A surface that mixes exposed hydrophobic side chains, backbone groups and carboxylates poses an awkward chemical problem: a binder must cover the nonpolar parts without leaving the polar ones buried and unpaired. The site considered here, on a bacterial ASCH domain-containing protein, is of this kind, and the binder is a nanobody. All structures and binding outcomes below are computed predictions, not experimental measurements.

Target sequence: MQILHLTVKKKWFDMISSGEKTEEYREMKPYWRRRLDDLGTEYDAVKFRNGYRHDAPTVTVKLEGVFVGVGRKEWGAPNERVYILRLGEIYGASNKQAH

Starting nanobody sequence: QVQLAESGGGLVQPGGSLRLSCSASGGIRYINAMGWYRQAPGKQRELVASIDFIYGDKTNYADSVKGRFTISRDNVEKRVYLEMNNLKPEDTAVYYCNAERIITNYWGQGTQVTVSS

Co-folded model of the target and the binder:
């Protein structure tokens, strides 16, 4: 099982954890092209972290696919073409630290 | 690496029908769209039909083939079909399967369709 690890702000973390936000976005820069496309890695899930602390809350969500498009502004997408990570079923969450 | 295998081309009379098939293999999980392009001698490769897997199998057709050609897919595998009806001499071309992974396009080797009386 290949898991992509991402850190997101609390607003987006909460919306992902509730199932409200079903897309996540990354800029089309060389770093992300390499990881999402060029290396051929096909991630099964995304593990989202709310912050950089070692005990930050996490939620693991199925990755249904990755494509290019313009995302939803209400979900934090910039007004440009981005990599869109289409999120599916929530597999699990860690609530080790709420603050 | 995505690999595409096409089949179903051939020689047919005007008004006839053919069914093309294309199967994708390799790193197919992130294939977001598949379709058919064609290229006649001395012409640029042009879109014939495509199917987008992201938004509920949304299809797109060139104006020249609307109502005559139908793209469809297998529910289980990354395989697409092109049903070509009422074929005309101007449909003569090499037909190429295309698969779009994220931003990278992959192409089949092509299959010849010839419509001639």
């Amino acid at each position: 099982m290949q898991i992509l690890h991402l850190t997101v702000k609390k607003k987006w973390f909460d919306m992902i954890s509730s199932g409200e936000k079903t897309e996540e976005y990354r800029e089309m820069k060389p770093y992300w092209r390499r990881r999402l496309d060029d290396l051929g890695t096909e991630y099964d899930a995304v593990k989202f972290r709310n912050g950089y602390r070692h005990d930050a809350p996490t939620v693991t969500v199925k990755l249904e696919g990755v494509f290019v498009g313009v995302g939803r502004k209400e979900w934090g997408a910039p007004n440009e073409r981005v990599y869109i990570l289409r999120l599916g079923e929530i597999y699990g969450a860690s609530n080790k630290q709420a603050h | 690496q995505v690999q595409l295998a096409e089949s179903g081309g051939g020689l047919v009379q005007p008004g006839g029908s053919l069914r093309l098939s294309c199967s994708a293999s390799g790193g197919i999980r992130y294939i977001n769209a598949m379709g058919w392009y064609r290229q006649a001698p001395g012409k640029q490769r042009e879109l014939v039909a495509s199917i987008d897997f992201i938004y509920g199998d949304k299809t797109n057709y060139a104006d020249s083939v609307k109502g005559r050609f139908t793209i469809s897919r297998d529910n289980v595998e990354k395989r697409v079909y092109l049903e070509m009806n009422n074929l005309k001499p101007e449909d003569t071309a090499v037909y190429y399967c295309n698969a779009e992974r994220i931003i990278t396009n992959y192409w089949g080797q092509g299959t010849q369709v010839t419509v001639s009386s």

Residues are numbered sequentially along each chain, not by an antibody scheme. In the starting model, the nanobody's CDR1 residues R29, Y30 and N32 run from the target's E42–D44 loop to its strand at G65–F67. In CDR2, I54 and Y55 lie against target F67. In CDR3, R101 pairs with target D37 and E42, I102 rests against D37, V66 and Y83, and T104 hydrogen-bonds to D37. All mutations are in the nanobody, and each mutant is made from, and compared with, the best design so far.

The mutant carrying I28->G and N32->F in CDR1 is predicted to bind worse. I28 only grazes target E42, whereas N32 hydrogen-bonds to the backbone of V66 and lies against F67. A phenyl ring cannot replace that bond, and glycine may loosen the loop, but the mutant cannot be placed reliably on the target and either change could be responsible.

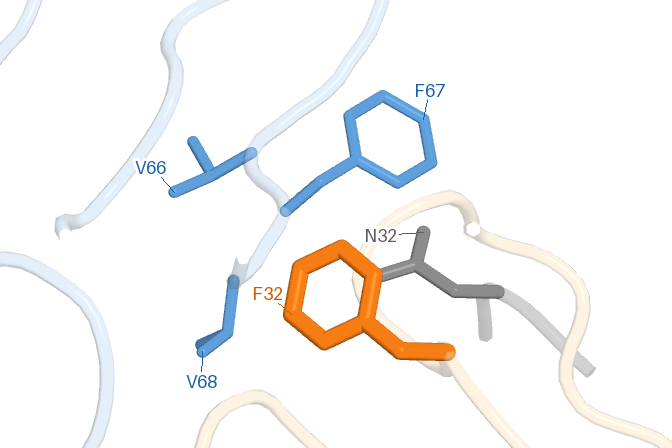
N32->F beside target V66, F67 and V68, with the old side chain in gray, the new one in orange and target residues in blue. Dashes in these pictures mark polar contacts in a single prediction; the text goes by what most predictions agree on, which may be fewer bonds.

I102->L in CDR3 is predicted to stabilize the complex. Leucine keeps isoleucine's contacts with target D37, V66 and Y83 and also reaches L36, F67 and V68. In CDR1, R29 and N32 gain hydrogen bonds to the target backbone at L63 and V68, respectively. Moving the branch one carbon outward apparently fits this largely hydrophobic patch better. This mutant becomes the best design so far.

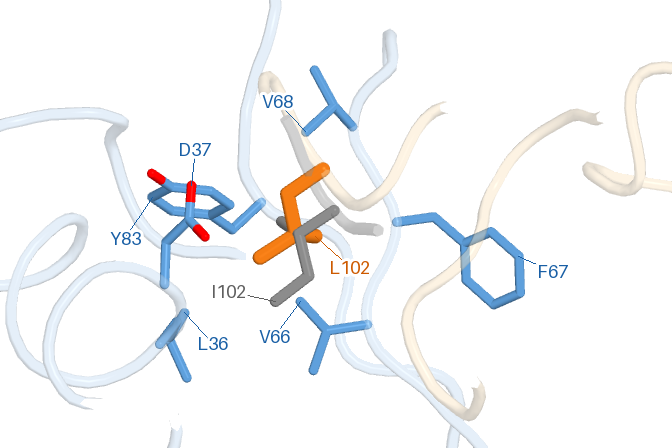
I102->L among target L36, D37, V66, F67, V68 and Y83.

With Y30->E in CDR1, predicted binding is much weaker. The tyrosine lies across target E42, G65 and V66 and hydrogen-bonds to the backbone of Y43. No dependable binding geometry emerges for the mutant, but glutamate would remove the ring and bring a negative charge close to E42, both plausible costs.

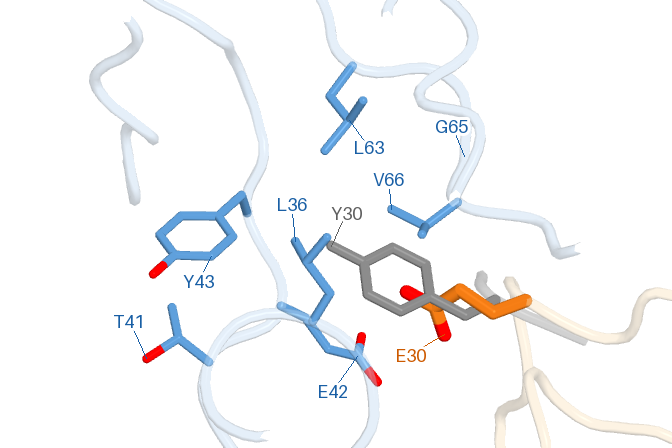
Y30->E near target E42, Y43, G65 and V66.

Combining G27->Q with Y30->F in CDR1 is predicted to be harmful. Where glycine only brushed target E42, Q27 meets G40 and bonds to its backbone. F30 stays against G65 and V66 and reaches L63, but loses E42 and the hydrogen bond to Y43. Binder N32 also loses its bond to V68, and L102 slips from F67 and V68. The missing hydroxyl is a likely cause, although Q27 may contribute.

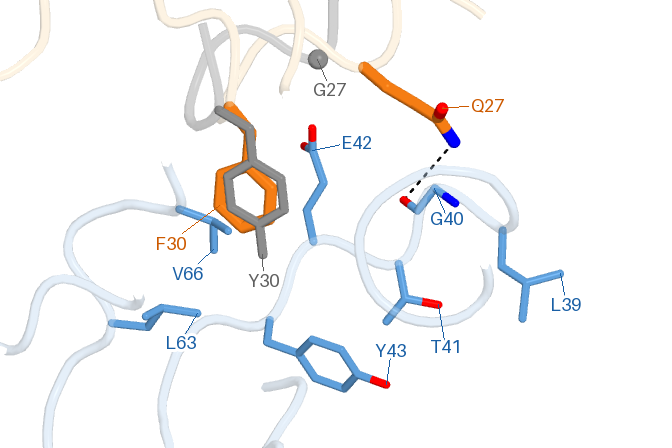
Y30->F and G27->Q near target G40, E42, Y43, L63 and V66.

The modelled interaction gets much weaker with G27->N in CDR1 and L102->D in CDR3, and the position of the nanobody becomes uncertain. G27 has almost no contact to lose, whereas L102 sits in the target's hydrophobic patch beside D37. A carboxylate there would be poorly solvated and close to a like charge, making it the likelier culprit.

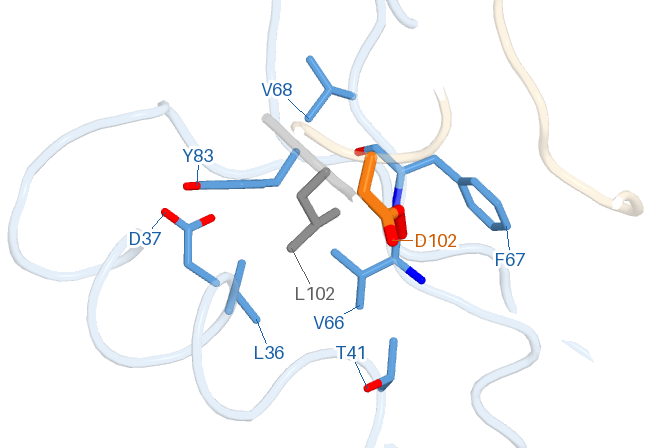
L102->D among target L36, D37, V66, F67, V68 and Y83.

I54->L together with Y55->R in CDR2 is predicted to bind much better. L54 keeps the contact with target F67, adds I84, and bonds through its backbone to R86. R55 turns the hydrogen bond that tyrosine makes to E23 in the best design so far into a salt bridge, and also bonds to the backbone of V70. Binder F53 now engages F67 and R86, though L102 loses Y83. CDR2 seems to seat more fully on the target's strands, and both mutations are carried forward in the new best design so far.

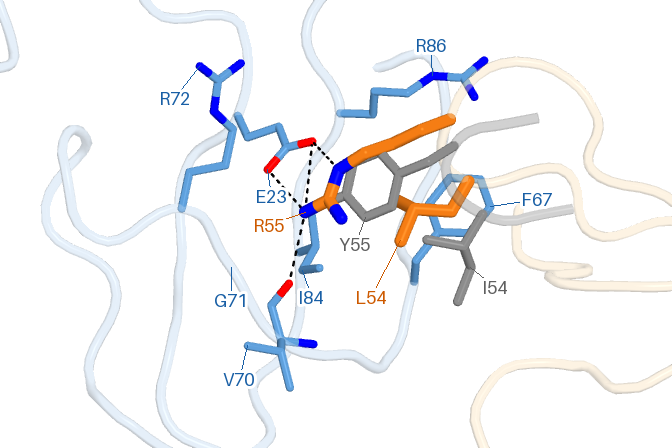
I54->L and Y55->R near target E23, F67, V70, I84 and R86.

Y30->H in CDR1 and L102->Y in CDR3 are together predicted to destabilize the complex greatly. H30 stays on target G65 and V66 and bonds to the V66 backbone, but gives up E42 and Y43. Y102 loses F67 while reaching L36, D38 and Y83 and bonding to the L36 backbone. Binder E100 gains a salt bridge with target R81, but R29 and N32 lose hydrogen bonds and F53 leaves F67. The new contacts appear to come at the expense of the established fit.

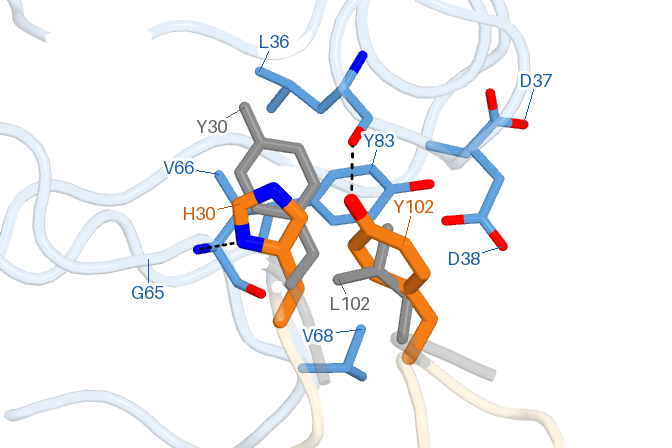
L102->Y and Y30->H near target L36, D37, D38, G65, V66, V68 and Y83.

R29->K in CDR1 with E100->I in CDR3 is predicted to be harmless, without a gain, so neither is kept. K29 preserves the hydrogen bonds to target E42 and Y43 and trades the one to L63 for a salt bridge with D44. Position 100 has no persistent target contact as either residue. Binder R101 gains a bond to the D37 backbone while Y30 loses G65, and the exchanges seem to balance.

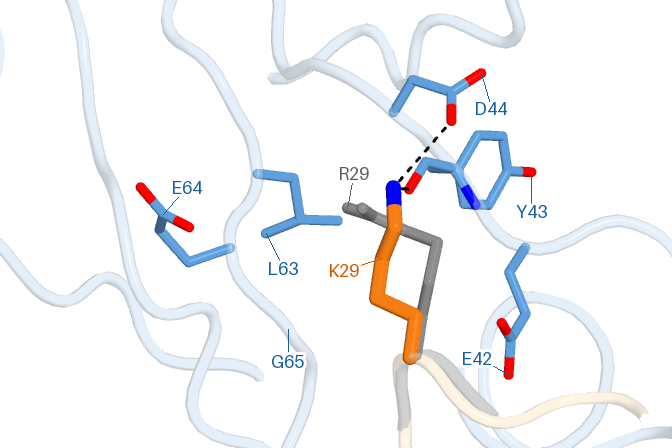
R29->K near target E42, Y43, D44 and L63.

Predicted binding is weaker with L54->Y and R55->K in CDR2. Y54 retains leucine's contacts and adds a hydrogen bond to target E23, but K55 holds neither E23 nor V70. Binder F53 loses F67 and R86, and the contacts gained by Y30 with L63 and L102 with Y83 do not compensate. The larger ring may displace its neighbours, though the two mutations cannot be separated.

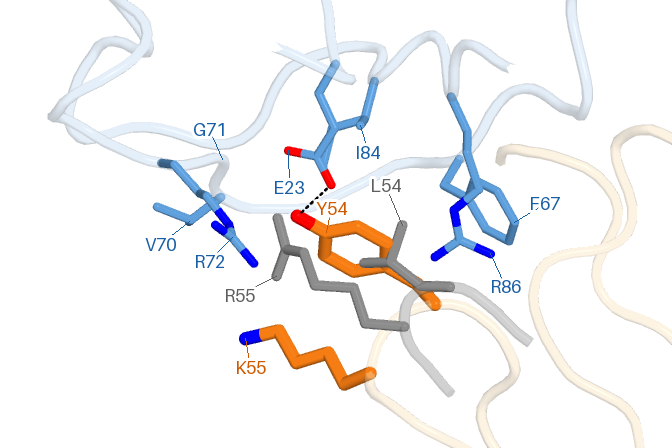
L54->Y and R55->K near target E23, F67, V70, I84 and R86.

T104->R in CDR3 leaves predicted binding about the same and is not adopted. The threonine has no lasting target contact in the best design so far, while arginine forms salt bridges with target D37 and D38. Such pairs may repay little more than the cost of desolvating the charges and ordering a long side chain.

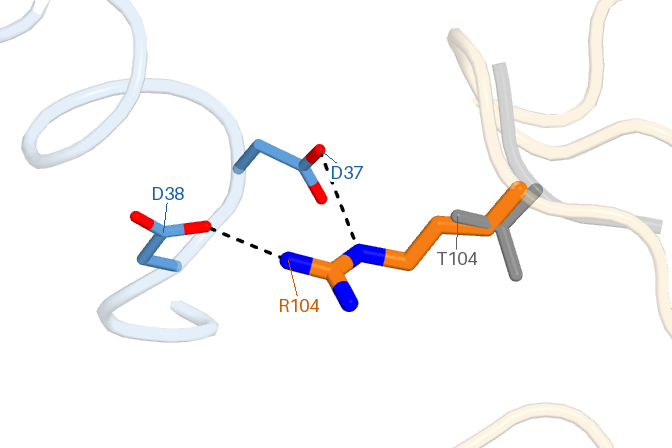
T104->R beside target D37 and D38.

Pairing R29->K with T104->R is predicted to be neutral, and the best design so far stands. R104 again pairs with target D37 and D38. K29 keeps its backbone bond to E42 and lies against E42 and Y43, but lacks arginine's bonds to Y43 and L63. Binder L54 gains contact with R86 as F53 loses its bond there. Position 29 thus appears to accept either basic residue.

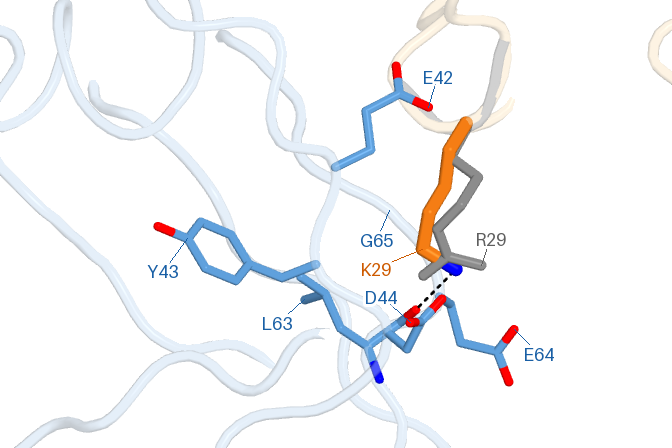
R29->K beside target E42, Y43, D44 and L63.

The mutant with N32->Y in CDR1 and L102->F in CDR3 is predicted to bind much worse, and its model is too uncertain to assign contacts. In the best design so far, N32 bonds to the target backbone at V66 and V68, and L102 lies against the same stretch. Rings at both positions may crowd that strand, besides removing the amide that pairs with it.

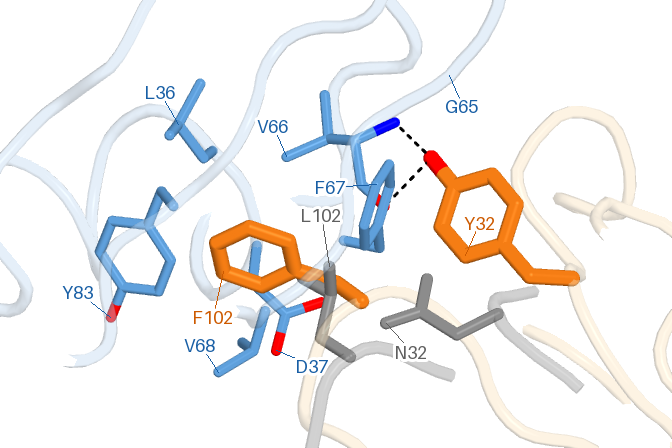
L102->F and N32->Y around target D37, V66, F67, V68 and Y83.

F53->A in CDR2 is predicted to be very harmful. Phenylalanine rests against target F67 and bonds through its backbone to R86, whereas alanine scarcely reaches either. Binder N32 also loses its bonds to V66 and V68, suggesting that the ring both covers F67 and helps keep CDR1 aligned with the strand.

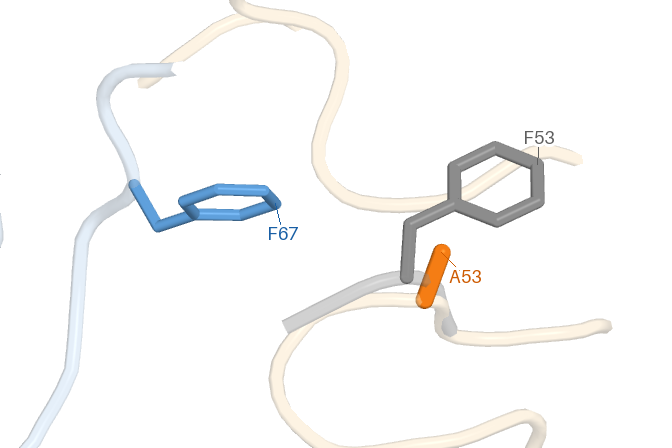
F53->A beside target F67.

With L102->M alone, the modelled interaction gets much weaker. Methionine keeps target D37 and V66 but shifts toward L36 and Y83, leaving F67 and V68. Hydrophobicity is evidently not enough here. Isoleucine also missed F67 and V68, so leucine's advantage may lie in a shape that covers them.

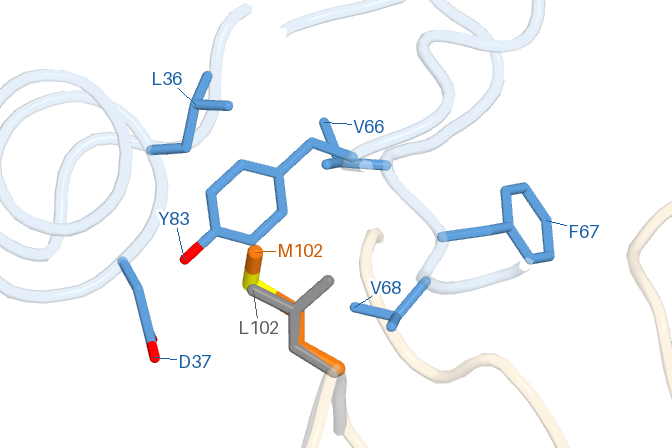
L102->M among target L36, D37, V66, F67, V68 and Y83.

The reversion R55->Y is predicted to be harmless, though no improvement, and arginine stays. Tyrosine replaces the salt bridge to target E23 with a hydrogen bond and close contact. The bond to V70 is lost, as is the contact of binder F53 with F67. Because this mutant retains L54, it points to I54->L as the main source of the earlier CDR2 gain.

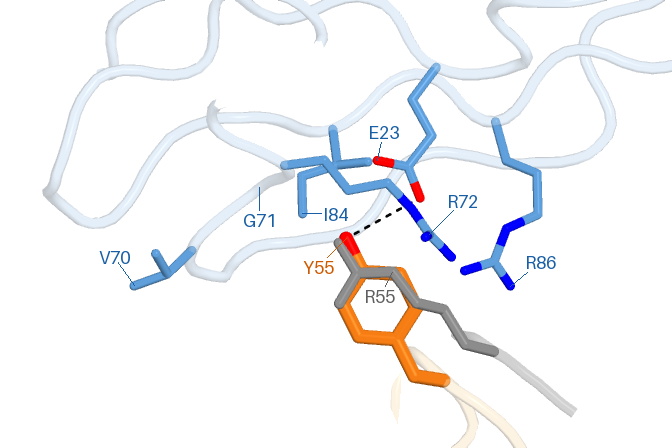
R55->Y near target E23, V70, I84 and R86.

R55->H in CDR2 with L102->W in CDR3 is predicted to destabilize the complex severely, leaving no trustworthy bound arrangement. Histidine may be too short to reach target E23 as arginine does, and tryptophan is probably too bulky for leucine's place between D37 and V68. Their separate effects are unknown.

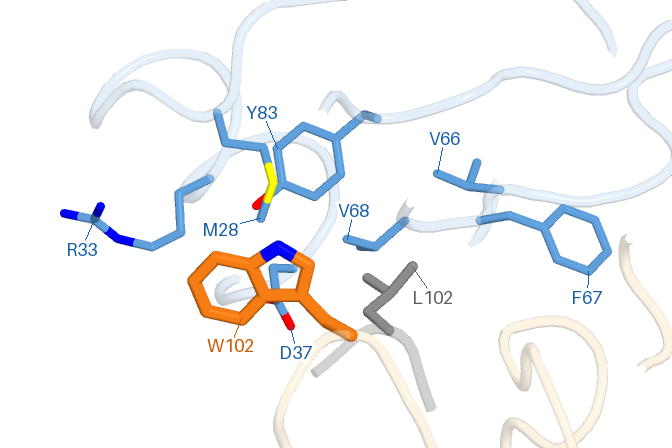
L102->W laid onto the earlier design's pose, near target M28, R33, D37, V66, F67, V68 and Y83.

Predicted binding is much weaker for R101->I with I103->L in CDR3. The salt bridges from R101 to target D37 and E42 disappear, and isoleucine finds no stable partner. L103 keeps the contact of I103 with V68 and adds M28, while binder R29 and N32 lose bonds to E42 and V68, respectively. Removing the positive charge between the carboxylates is the more obvious cost, but it is not tested alone.

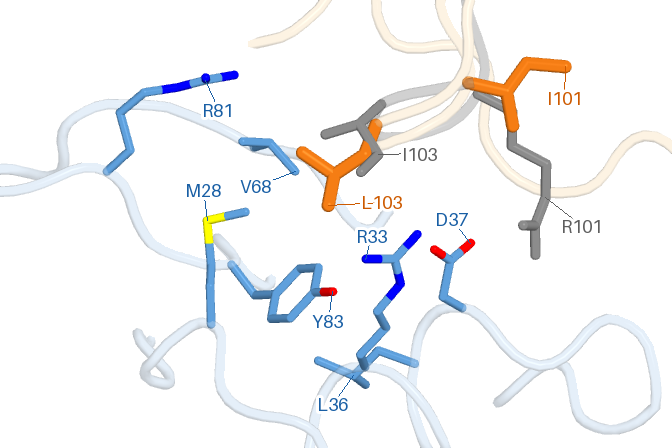
I103->L and R101->I near target M28, D37, V68 and Y83.

The mutant with I28->T in CDR1 and L54->G in CDR2 is predicted to bind much worse. T28 makes a backbone hydrogen bond to target E42, which isoleucine only grazed. G54 keeps its backbone bond to R86 but uncovers F67 and I84. Binder F53 loses F67 and R86, and R55 loses its salt bridge with E23. Small gains by R101 and L102 do not offset what looks like an unseating of CDR2.

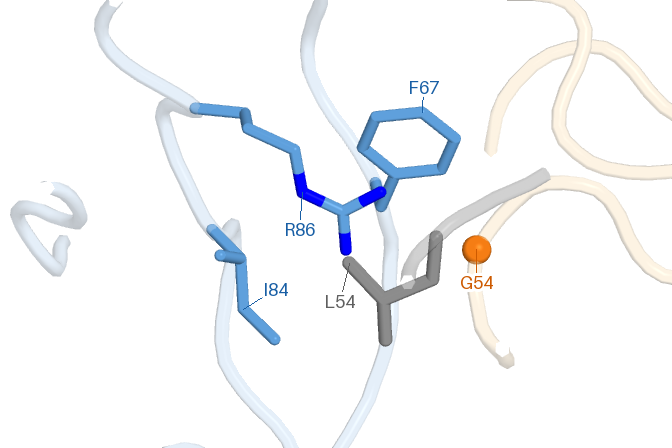
L54->G beside target F67, I84 and R86.

The best design overall carries I54->L, Y55->R and I102->L. It is predicted to bind much better than the starting nanobody, and its interface is modelled with confidence.

Final nanobody sequence: QVQLAESGGGLVQPGGSLRLSCSASGGIRYINAMGWYRQAPGKQRELVASIDFLRGDKTNYADSVKGRFTISRDNVEKRVYLEMNNLKPEDTAVYYCNAERLITNYWGQGTQVTVSS

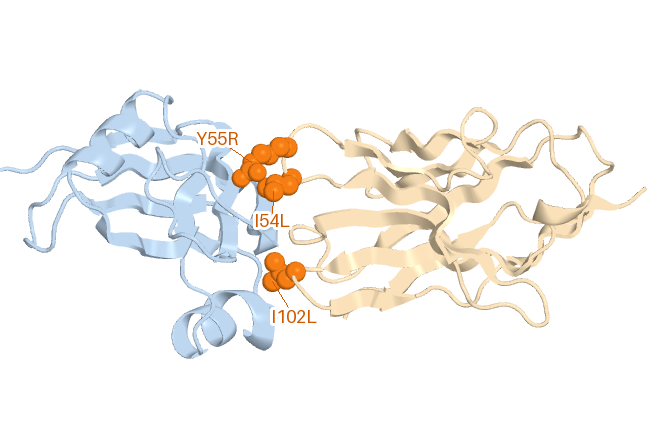
The final complex, with the target in pale blue, the nanobody in pale orange and side chains that differ from the start as orange spheres.

The predictions favor a binder that closely covers the target's V66–V68 strand and neighbouring I84. Leucine suits binder position 102, against V66, F67 and V68, and position 54, against F67 and I84, with the ring of F53 alongside. Y30 supplies both a ring over G65 and V66 and a hydrogen bond to the Y43 backbone. The favored designs also keep the small amide of N32 on the strand's backbone and the charge of R101 between target D37 and E42, although these two are only changed in combination with other mutations.

The edges are more permissive: arginine or lysine serves at 29, arginine or tyrosine at 55, and added salt bridges from 104 bring no predicted gain. The clearest changes to avoid are an acid at 30, truncation at 53 and methionine at 102. Paired mutations also caution against rings at 32, rings or an acid at 102, and glycine or tyrosine at 54. On this target, the predictions reward a close hydrophobic fit with intact backbone hydrogen bonds more than extra bulk or charge.